Binding the bacterial small ribosomal subunit protein bS16 at this site poses a mixed chemical problem: hydrophobic side chains on its helices and strands lie beside charged groups and polar loops. A binder must cover the former without stranding the latter. All structures and binding outcomes here are computed predictions, and none is a measurement.

Target sequence: MVKLRLMRMGKTKQPTYRVVAADSRSPRNGRFIEIVGHYNPRTEPSEITIDNDKAVAWLQKGAQPTEVVEKLLKISGAWEQFTGAAS

Starting nanobody: QVQLVETGGGLVQAGGSLRLSCVASGGSSSFYLMGWFRQAPGKERDFVAGIDDIVGETYYQDSVKGRFTISRDNAKNTVYLQMNSLKPEDTAVYYCKADWYSILRPGKRYDVWGRGTLVTVSS

Here is the predicted structure of the unmutated complex.
Amino acid sequence: MVKLRLMRMGKTKQPTYRVVAADSRSPRNGRFIEIVGHYNPRTEPSEITIDNDKAVAWLQKGAQPTEVVEKLLKISGAWEQFTGAAS
Amino acid sequence: QVQLVETGGGLVQAGGSLRLSCVASGGSSSFYLMGWFRQAPGKERDFVAGIDDIVGETYYQDSVKGRFTISRDNAKNTVYLQMNSLKPEDTAVYYCKADWYSILRPGKRYDVWGRGTLVTVSS
Repeated sequence: MVKLRLMRMGKTKQPTYRVVAADSRSPRNGRFIEIVGHYNPRTEPSEITIDNDKAVAWLQKGAQPTEVVEKLLKISGAWEQFTGAAS
Repeated sequence: QVQLVETGGGLVQAGGSLRLSCVASGGSSSFYLMGWFRQAPGKERDFVAGIDDIVGETYYQDSVKGRFTISRDNAKNTVYLQMNSLKPEDTAVYYCKADWYSILRPGKRYDVWGRGTLVTVSS
């Protein structure tokens, strides 16, 4: 099963995050299949950069986002794009 | 529209403490990242502390780590900055900033700044 999850990056004092597609059995900070986006909460303006087309493609294949990633996809618009027909 | 109102600034002696508050209105529960920046005279505005509702973590500039604590009351849309062991170099105008989005406009992201509150730390 593929999950969309965060991978913590950067140095201890400057954490940033990748949004990745990964096998659910892989360690949280281990191997991943594809980078889907980035989240940097420390920049001005803050960076939420999601490749919505990649994210939707994974969701359509049955990938399951973690609760944290689902929130990022809602902010980026990918979640609405995936669920889309009602909007 | 969305407004941020800071309170709690003032004059304090070195070693003292202050608690800043920032109340957000108009944006309802869509604030996902809130924080504090400061601008000392003649300097650029610098990040101080932040708290997110995405990962659920807090972030601090190294110079304030261990002395300042950021916290949030989501029910009140309020962010606090507890400032302890204050130093003269902490003297600045402190600004609250919030990043937010609306479920009515998917993919749109917004930010807003407060007017600032002056903190003066005397030696």

Numbering runs sequentially along each chain, without an antibody numbering scheme. Each round changes the binder, mainly within its CDR loops, and compares the result with the best design so far.

## Round 1

Problem: What follows from L33K in CDR1, D53E in CDR2 and R109Q in CDR3?

Solution: Predicted binding is about the same, so the starting design stays. K33 trades packing on target P41 for hydrogen bonds to P41, T43 and S46 and a salt bridge to E44. However, position 53 loses its bonds to target K71, and 109 its hold on I48. Gains and losses may cancel.

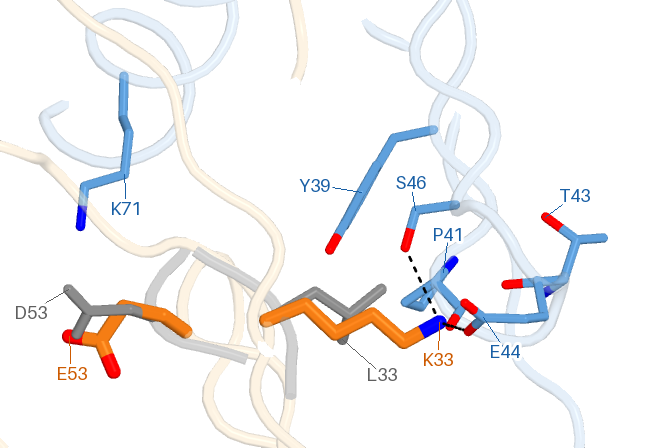
L33K and D53E near target P41, E44 and K71, with old side chains gray, new ones orange and target residues blue. In every panel, a dashed line is a polar contact in that particular model; the discussion ignores those that don't recur across predictions.

## Round 2

Problem: How do D52L, G107H and R109K fare?

Solution: They give a much poorer predicted binder, with no reliable placement on the target. Leucine cannot reproduce D52's hydrogen bond to target Y39, lysine may not match R109's bond to the I48 backbone, and histidine could crowd the target's K74–G77 stretch.

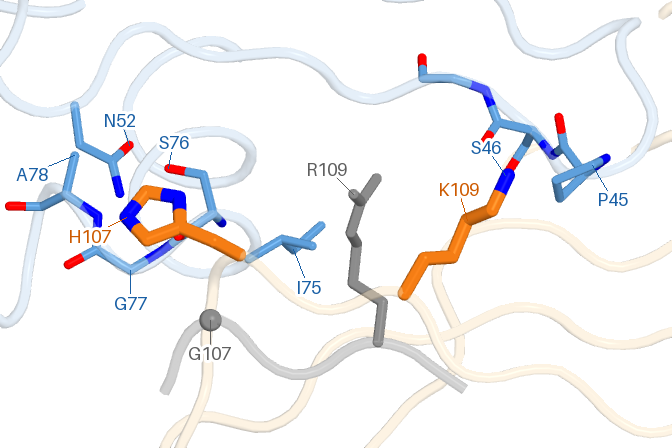
R109K and G107H, overlaid on the earlier pose, near target S46, I75 and S76.

## Round 3

Problem: What happens with Y101G, P106M and G107P, all in CDR3?

Solution: This is a far poorer predicted binder, and its position is uncertain. Y101 and P106 originally rest against target I75 and E80. Removing the tyrosine ring and shifting a rigid proline along the loop may disturb both contacts.

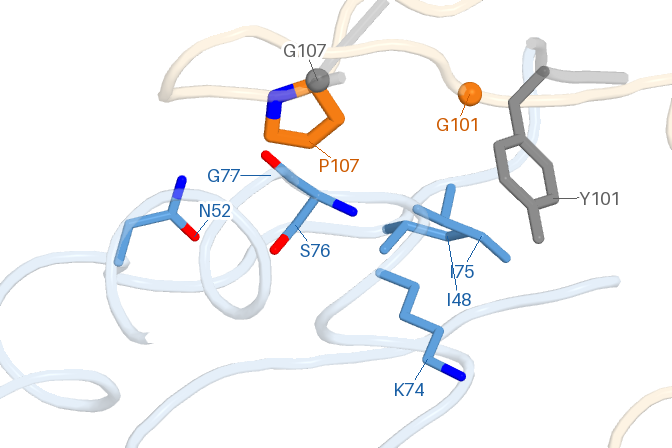
Y101G and G107P, overlaid on the earlier pose, near target K74, I75 and S76.

## Round 4

Problem: What do Y32V, I54M and R109L do together?

Solution: The variant is a much poorer predicted binder. All three original residues lean on target I75, with Y32 and R109 also covering I48. No dependable complex emerges, suggesting that hydrophobicity cannot substitute for shape here.

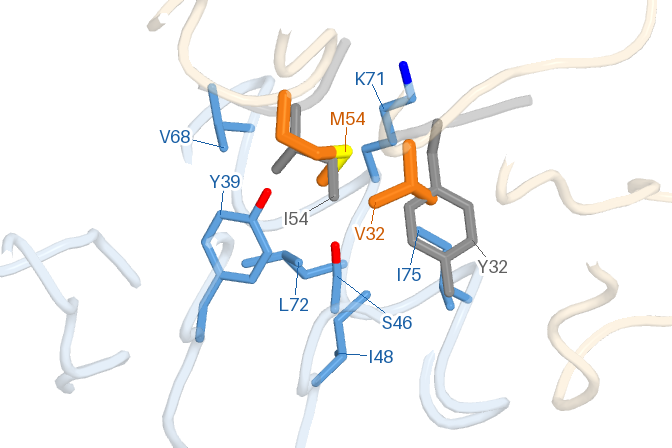
I54M and Y32V near target Y39, I48, L72 and I75.

## Round 5

Problem: How does pairing E57V with K97R turn out?

Solution: It makes neither a better nor a poorer predicted binder. V57 abandons the salt bridge to target R8, while R97 still touches target E44 but loses its salt bridge. Neither charge pair seems essential.

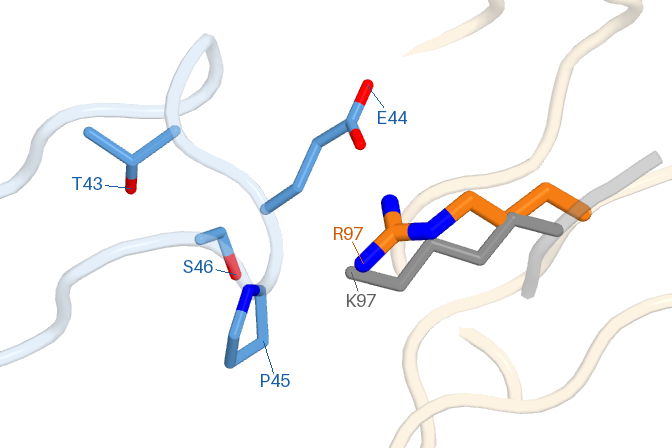
K97R near target T43, E44 and P45.

## Round 6

Problem: What is the effect of D53E, I54L and P106S?

Solution: Predicted binding stays roughly level. E53 lets go of target K71. L54 keeps target Y39 but exchanges L72 and I75 for K71, and S106 adds a hydrogen bond to the target's K74 backbone, perhaps compensating.

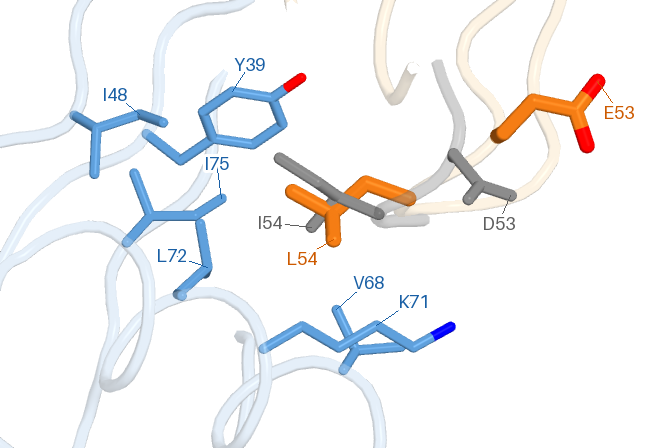
I54L and D53E near target Y39, K71 and I75.

## Round 7

Problem: How does CDR2 respond to I54M, V55F and E57W?

Solution: A far poorer predicted binder results, without a trustworthy pose. I54 and V55 originally sit against target Y39, and E57 pairs with target R8. Two added aromatic rings and a longer methionine may overfill this space.

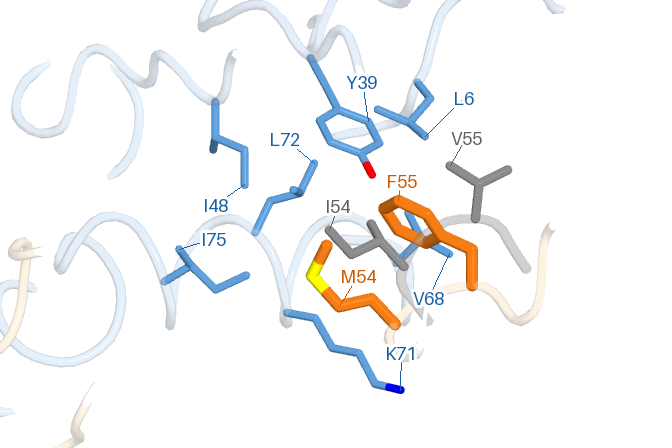
I54M and V55F near target L6, Y39 and L72.

## Round 8

Problem: What comes of I54T, P106L and D111Y?

Solution: The design is a poorer predicted binder, with an unresolved pose. Threonine brings a hydroxyl where I54 meets target Y39, L72 and I75. That may outweigh removing D111's negative charge near target E44, though replacing P106 beside target E80 could also matter.

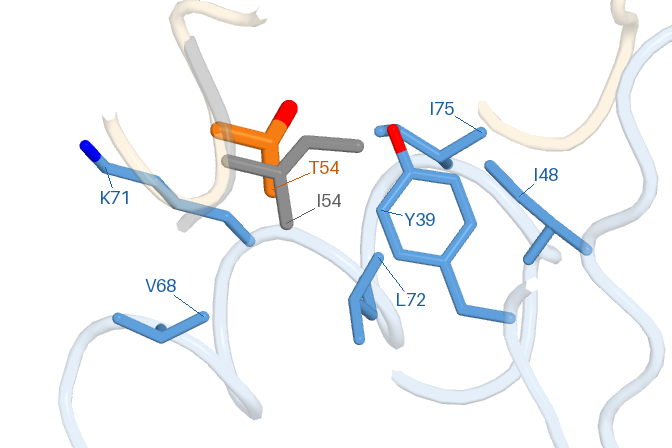
I54T near target Y39, L72 and I75.

## Round 9

Problem: Where do Y32M and P106K lead?

Solution: They produce a much poorer predicted binder that cannot be placed with confidence. Lysine might pair with target E80, but flexible side chains may poorly replace Y32's ring against target I48 and I75 and P106's backbone constraint.

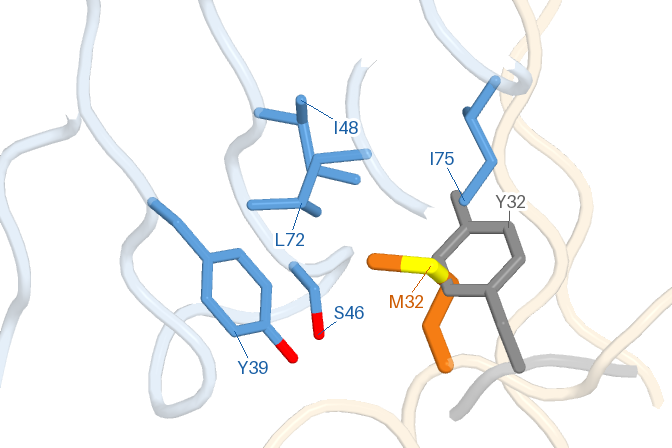
Y32M near target I48, L72 and I75.

## Round 10

Problem: What do L33M and I54L bring?

Solution: The result is a comparable predicted binder, so the starting design remains the best design so far. M33 only grazes target P41, while L54 contacts target Y39, K71 and I75. Leucine again seems an acceptable stand-in for isoleucine.

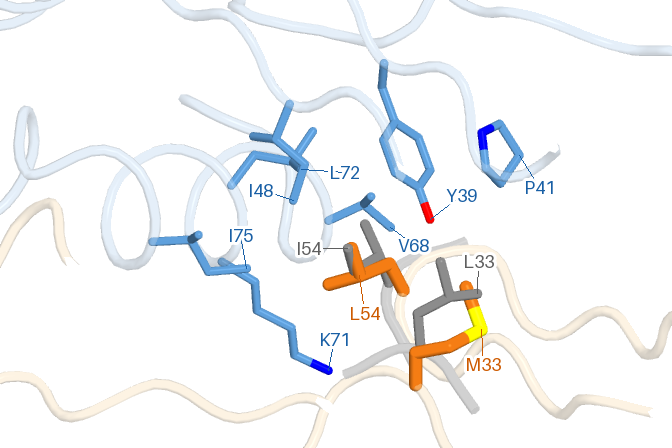
I54L and L33M near target Y39, P41 and I75.

## Round 11

Problem: How do Y32P, D52M and R109K perform?

Solution: They yield a far poorer predicted binder, with no credible pose. Both Y32 and R109, which cover target I48 and I75, are replaced, as is D52, the hydrogen-bond partner of target Y39. Their separate effects are unknown.

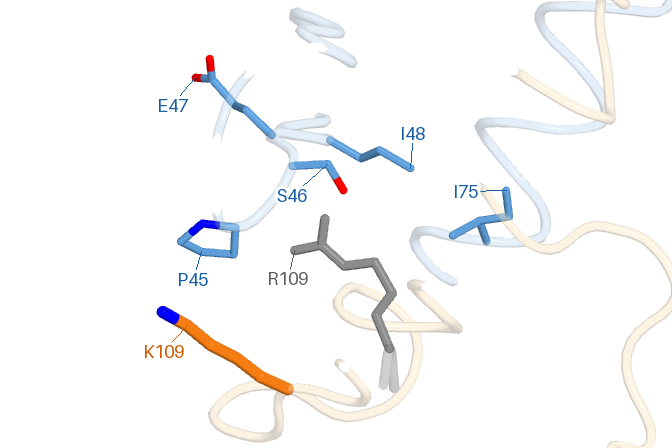
R109K, overlaid on the earlier pose, near target S46, I48 and I75.

## Round 12

Problem: What follows from F31I in CDR1 and D99E in CDR3?

Solution: This is a better predicted binder, and both changes carry forward. Position 31 makes no lasting contact in either form. D99 hydrogen-bonds to target S46; the longer E99 also reaches that residue's backbone and lies against P45, despite approaching the like-charged E44. Binder R109 switches its hydrogen bonding from target I48 to S46. The extra reach plausibly helps, although D99E is not tested alone.

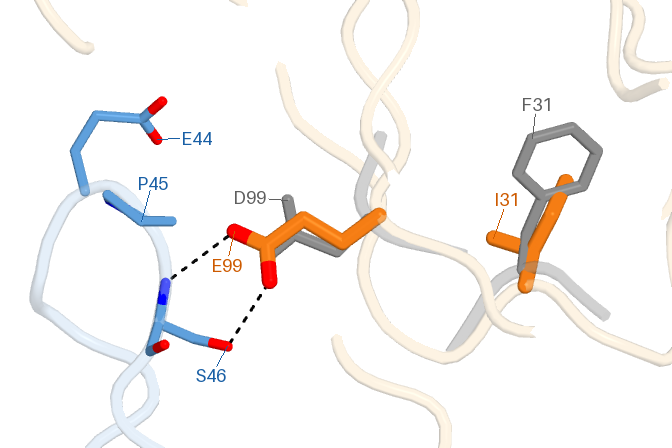
D99E and F31I, with target E44, P45 and S46.

## Round 13

Problem: What happens on adding D53E, Y101F and G107D?

Solution: The outcome is a much poorer predicted binder. E53 loses the salt bridge to target K71, and F101 keeps target I75 but drops K74. These modest losses hardly explain the decline. D107 merely brushes target I75–G77, as glycine does, but might strain the loop.

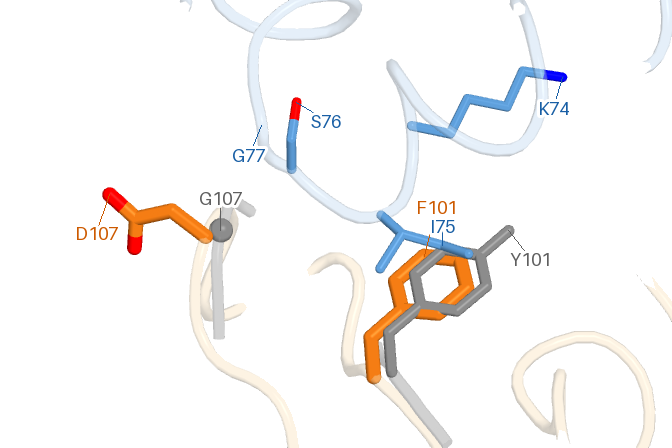
Y101F and G107D near target K74, I75, S76 and G77.

## Round 14

Problem: How do L33Y, Y101H and P106I fare?

Solution: Together they make a better predicted binder, now the best design so far. I106 adds target G77 to the E80 contact, H101 keeps target I75 but drops K74, and position 33 remains marginal. Binder D52 loses its hydrogen bond and D53 its salt bridge, while E99's like-charge contact disappears. The contacts offer no clear cause.

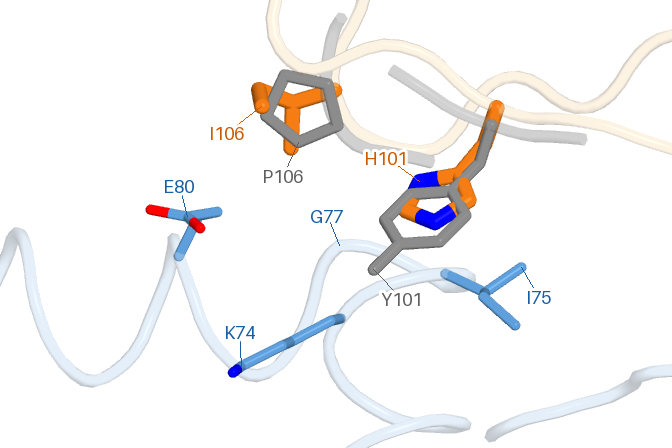
Y101H and P106I near target I75, G77 and E80.

## Round 15

Problem: What is the effect of G56D, H101Y and D111Y?

Solution: A poorer predicted binder emerges. Position 56 stays clear of the target, and Y101 touches target I75 as histidine does. Y111 replaces a like-charge contact with target E44 by packing on P45, though binder E99 nears E44 again. These contacts leave the decline unexplained.

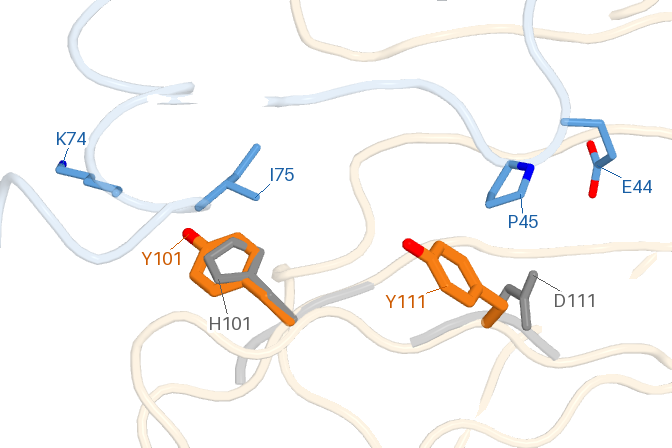
H101Y and D111Y near target E44, P45 and I75.

## Round 16

Problem: What do V55L, G56D and I106P do?

Solution: The combination is a better predicted binder and is kept. L55 retains valine's contacts with target Y17 and Y39 and extends to V68, plausibly burying more hydrophobic surface. D56 now skims target K71, and the restored P106 keeps target E80 but gives up G77. No single change can be credited.

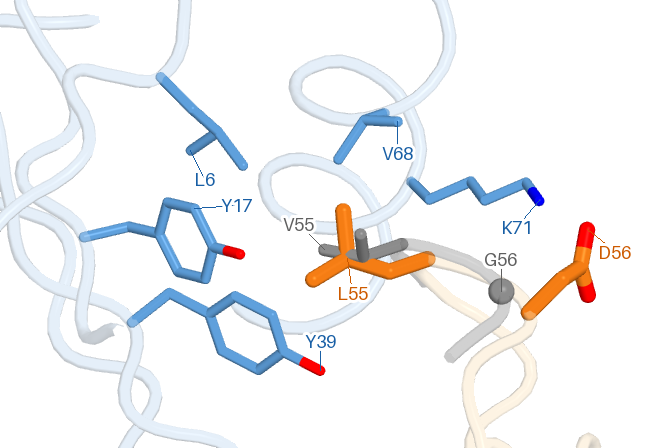
V55L and G56D near target Y17, Y39, V68 and K71.

## Round 17

Problem: How do D53I, I54Y and Y59W in CDR2 turn out?

Solution: They make a far poorer predicted binder, whose placement is unreliable. Position 53 loses its charge beside target K71. Bulkier residues may also fit badly where I54 meets target Y39, L72 and I75, and where Y59 meets P41 and R42.

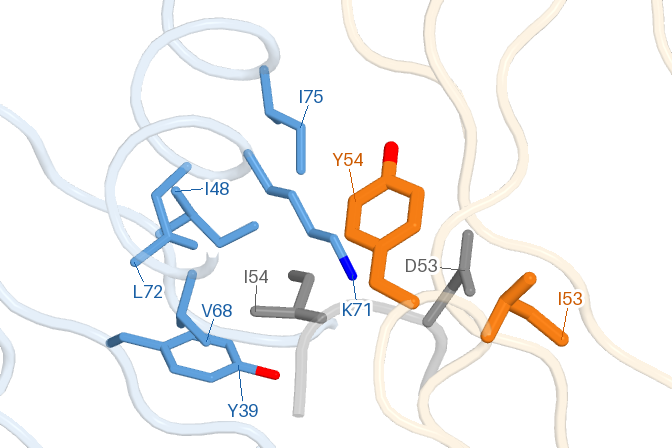
I54Y and D53I, overlaid on the earlier pose, near target Y39, K71 and I75.

## What the target wants

The best design overall comes from round 16 and carries F31I, L33Y, V55L, G56D, D99E and Y101H. It is a much better predicted binder than the start, with a confidently modelled interface.

Final sequence: QVQLVETGGGLVQAGGSLRLSCVASGGSSSIYYMGWFRQAPGKERDFVAGIDDILDETYYQDSVKGRFTISRDNAKNTVYLQMNSLKPEDTAVYYCKAEWHSILRPGKRYDVWGRGTLVTVSS

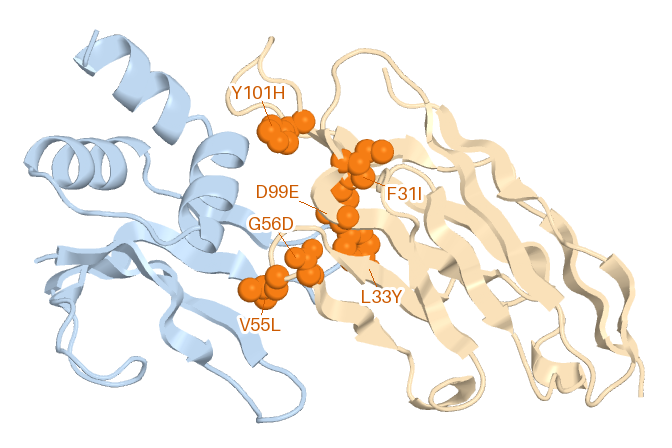
The final complex, with target pale blue, binder pale orange and side chains differing from the start as orange spheres.

The predictions favor branched aliphatic side chains at binder positions 54 and 55, covering target Y17, Y39, V68, L72 and I75. Binder Y32 and R109 cover target I48 and I75, with a ring at 101, here histidine, also meeting I75. Along the target's P41–S46 loop, the favored design offers Y59 for packing, K97 opposite E44 and a glutamate at 99 to hydrogen-bond with S46. Individual salt bridges appear negotiable.

The predictions argue against replacing binder Y32, D52 or G107, putting methionine, threonine or tyrosine at 54, or crowding CDR2 with larger aromatics. Because every round combines changes, these cautions rest on patterns rather than isolated effects.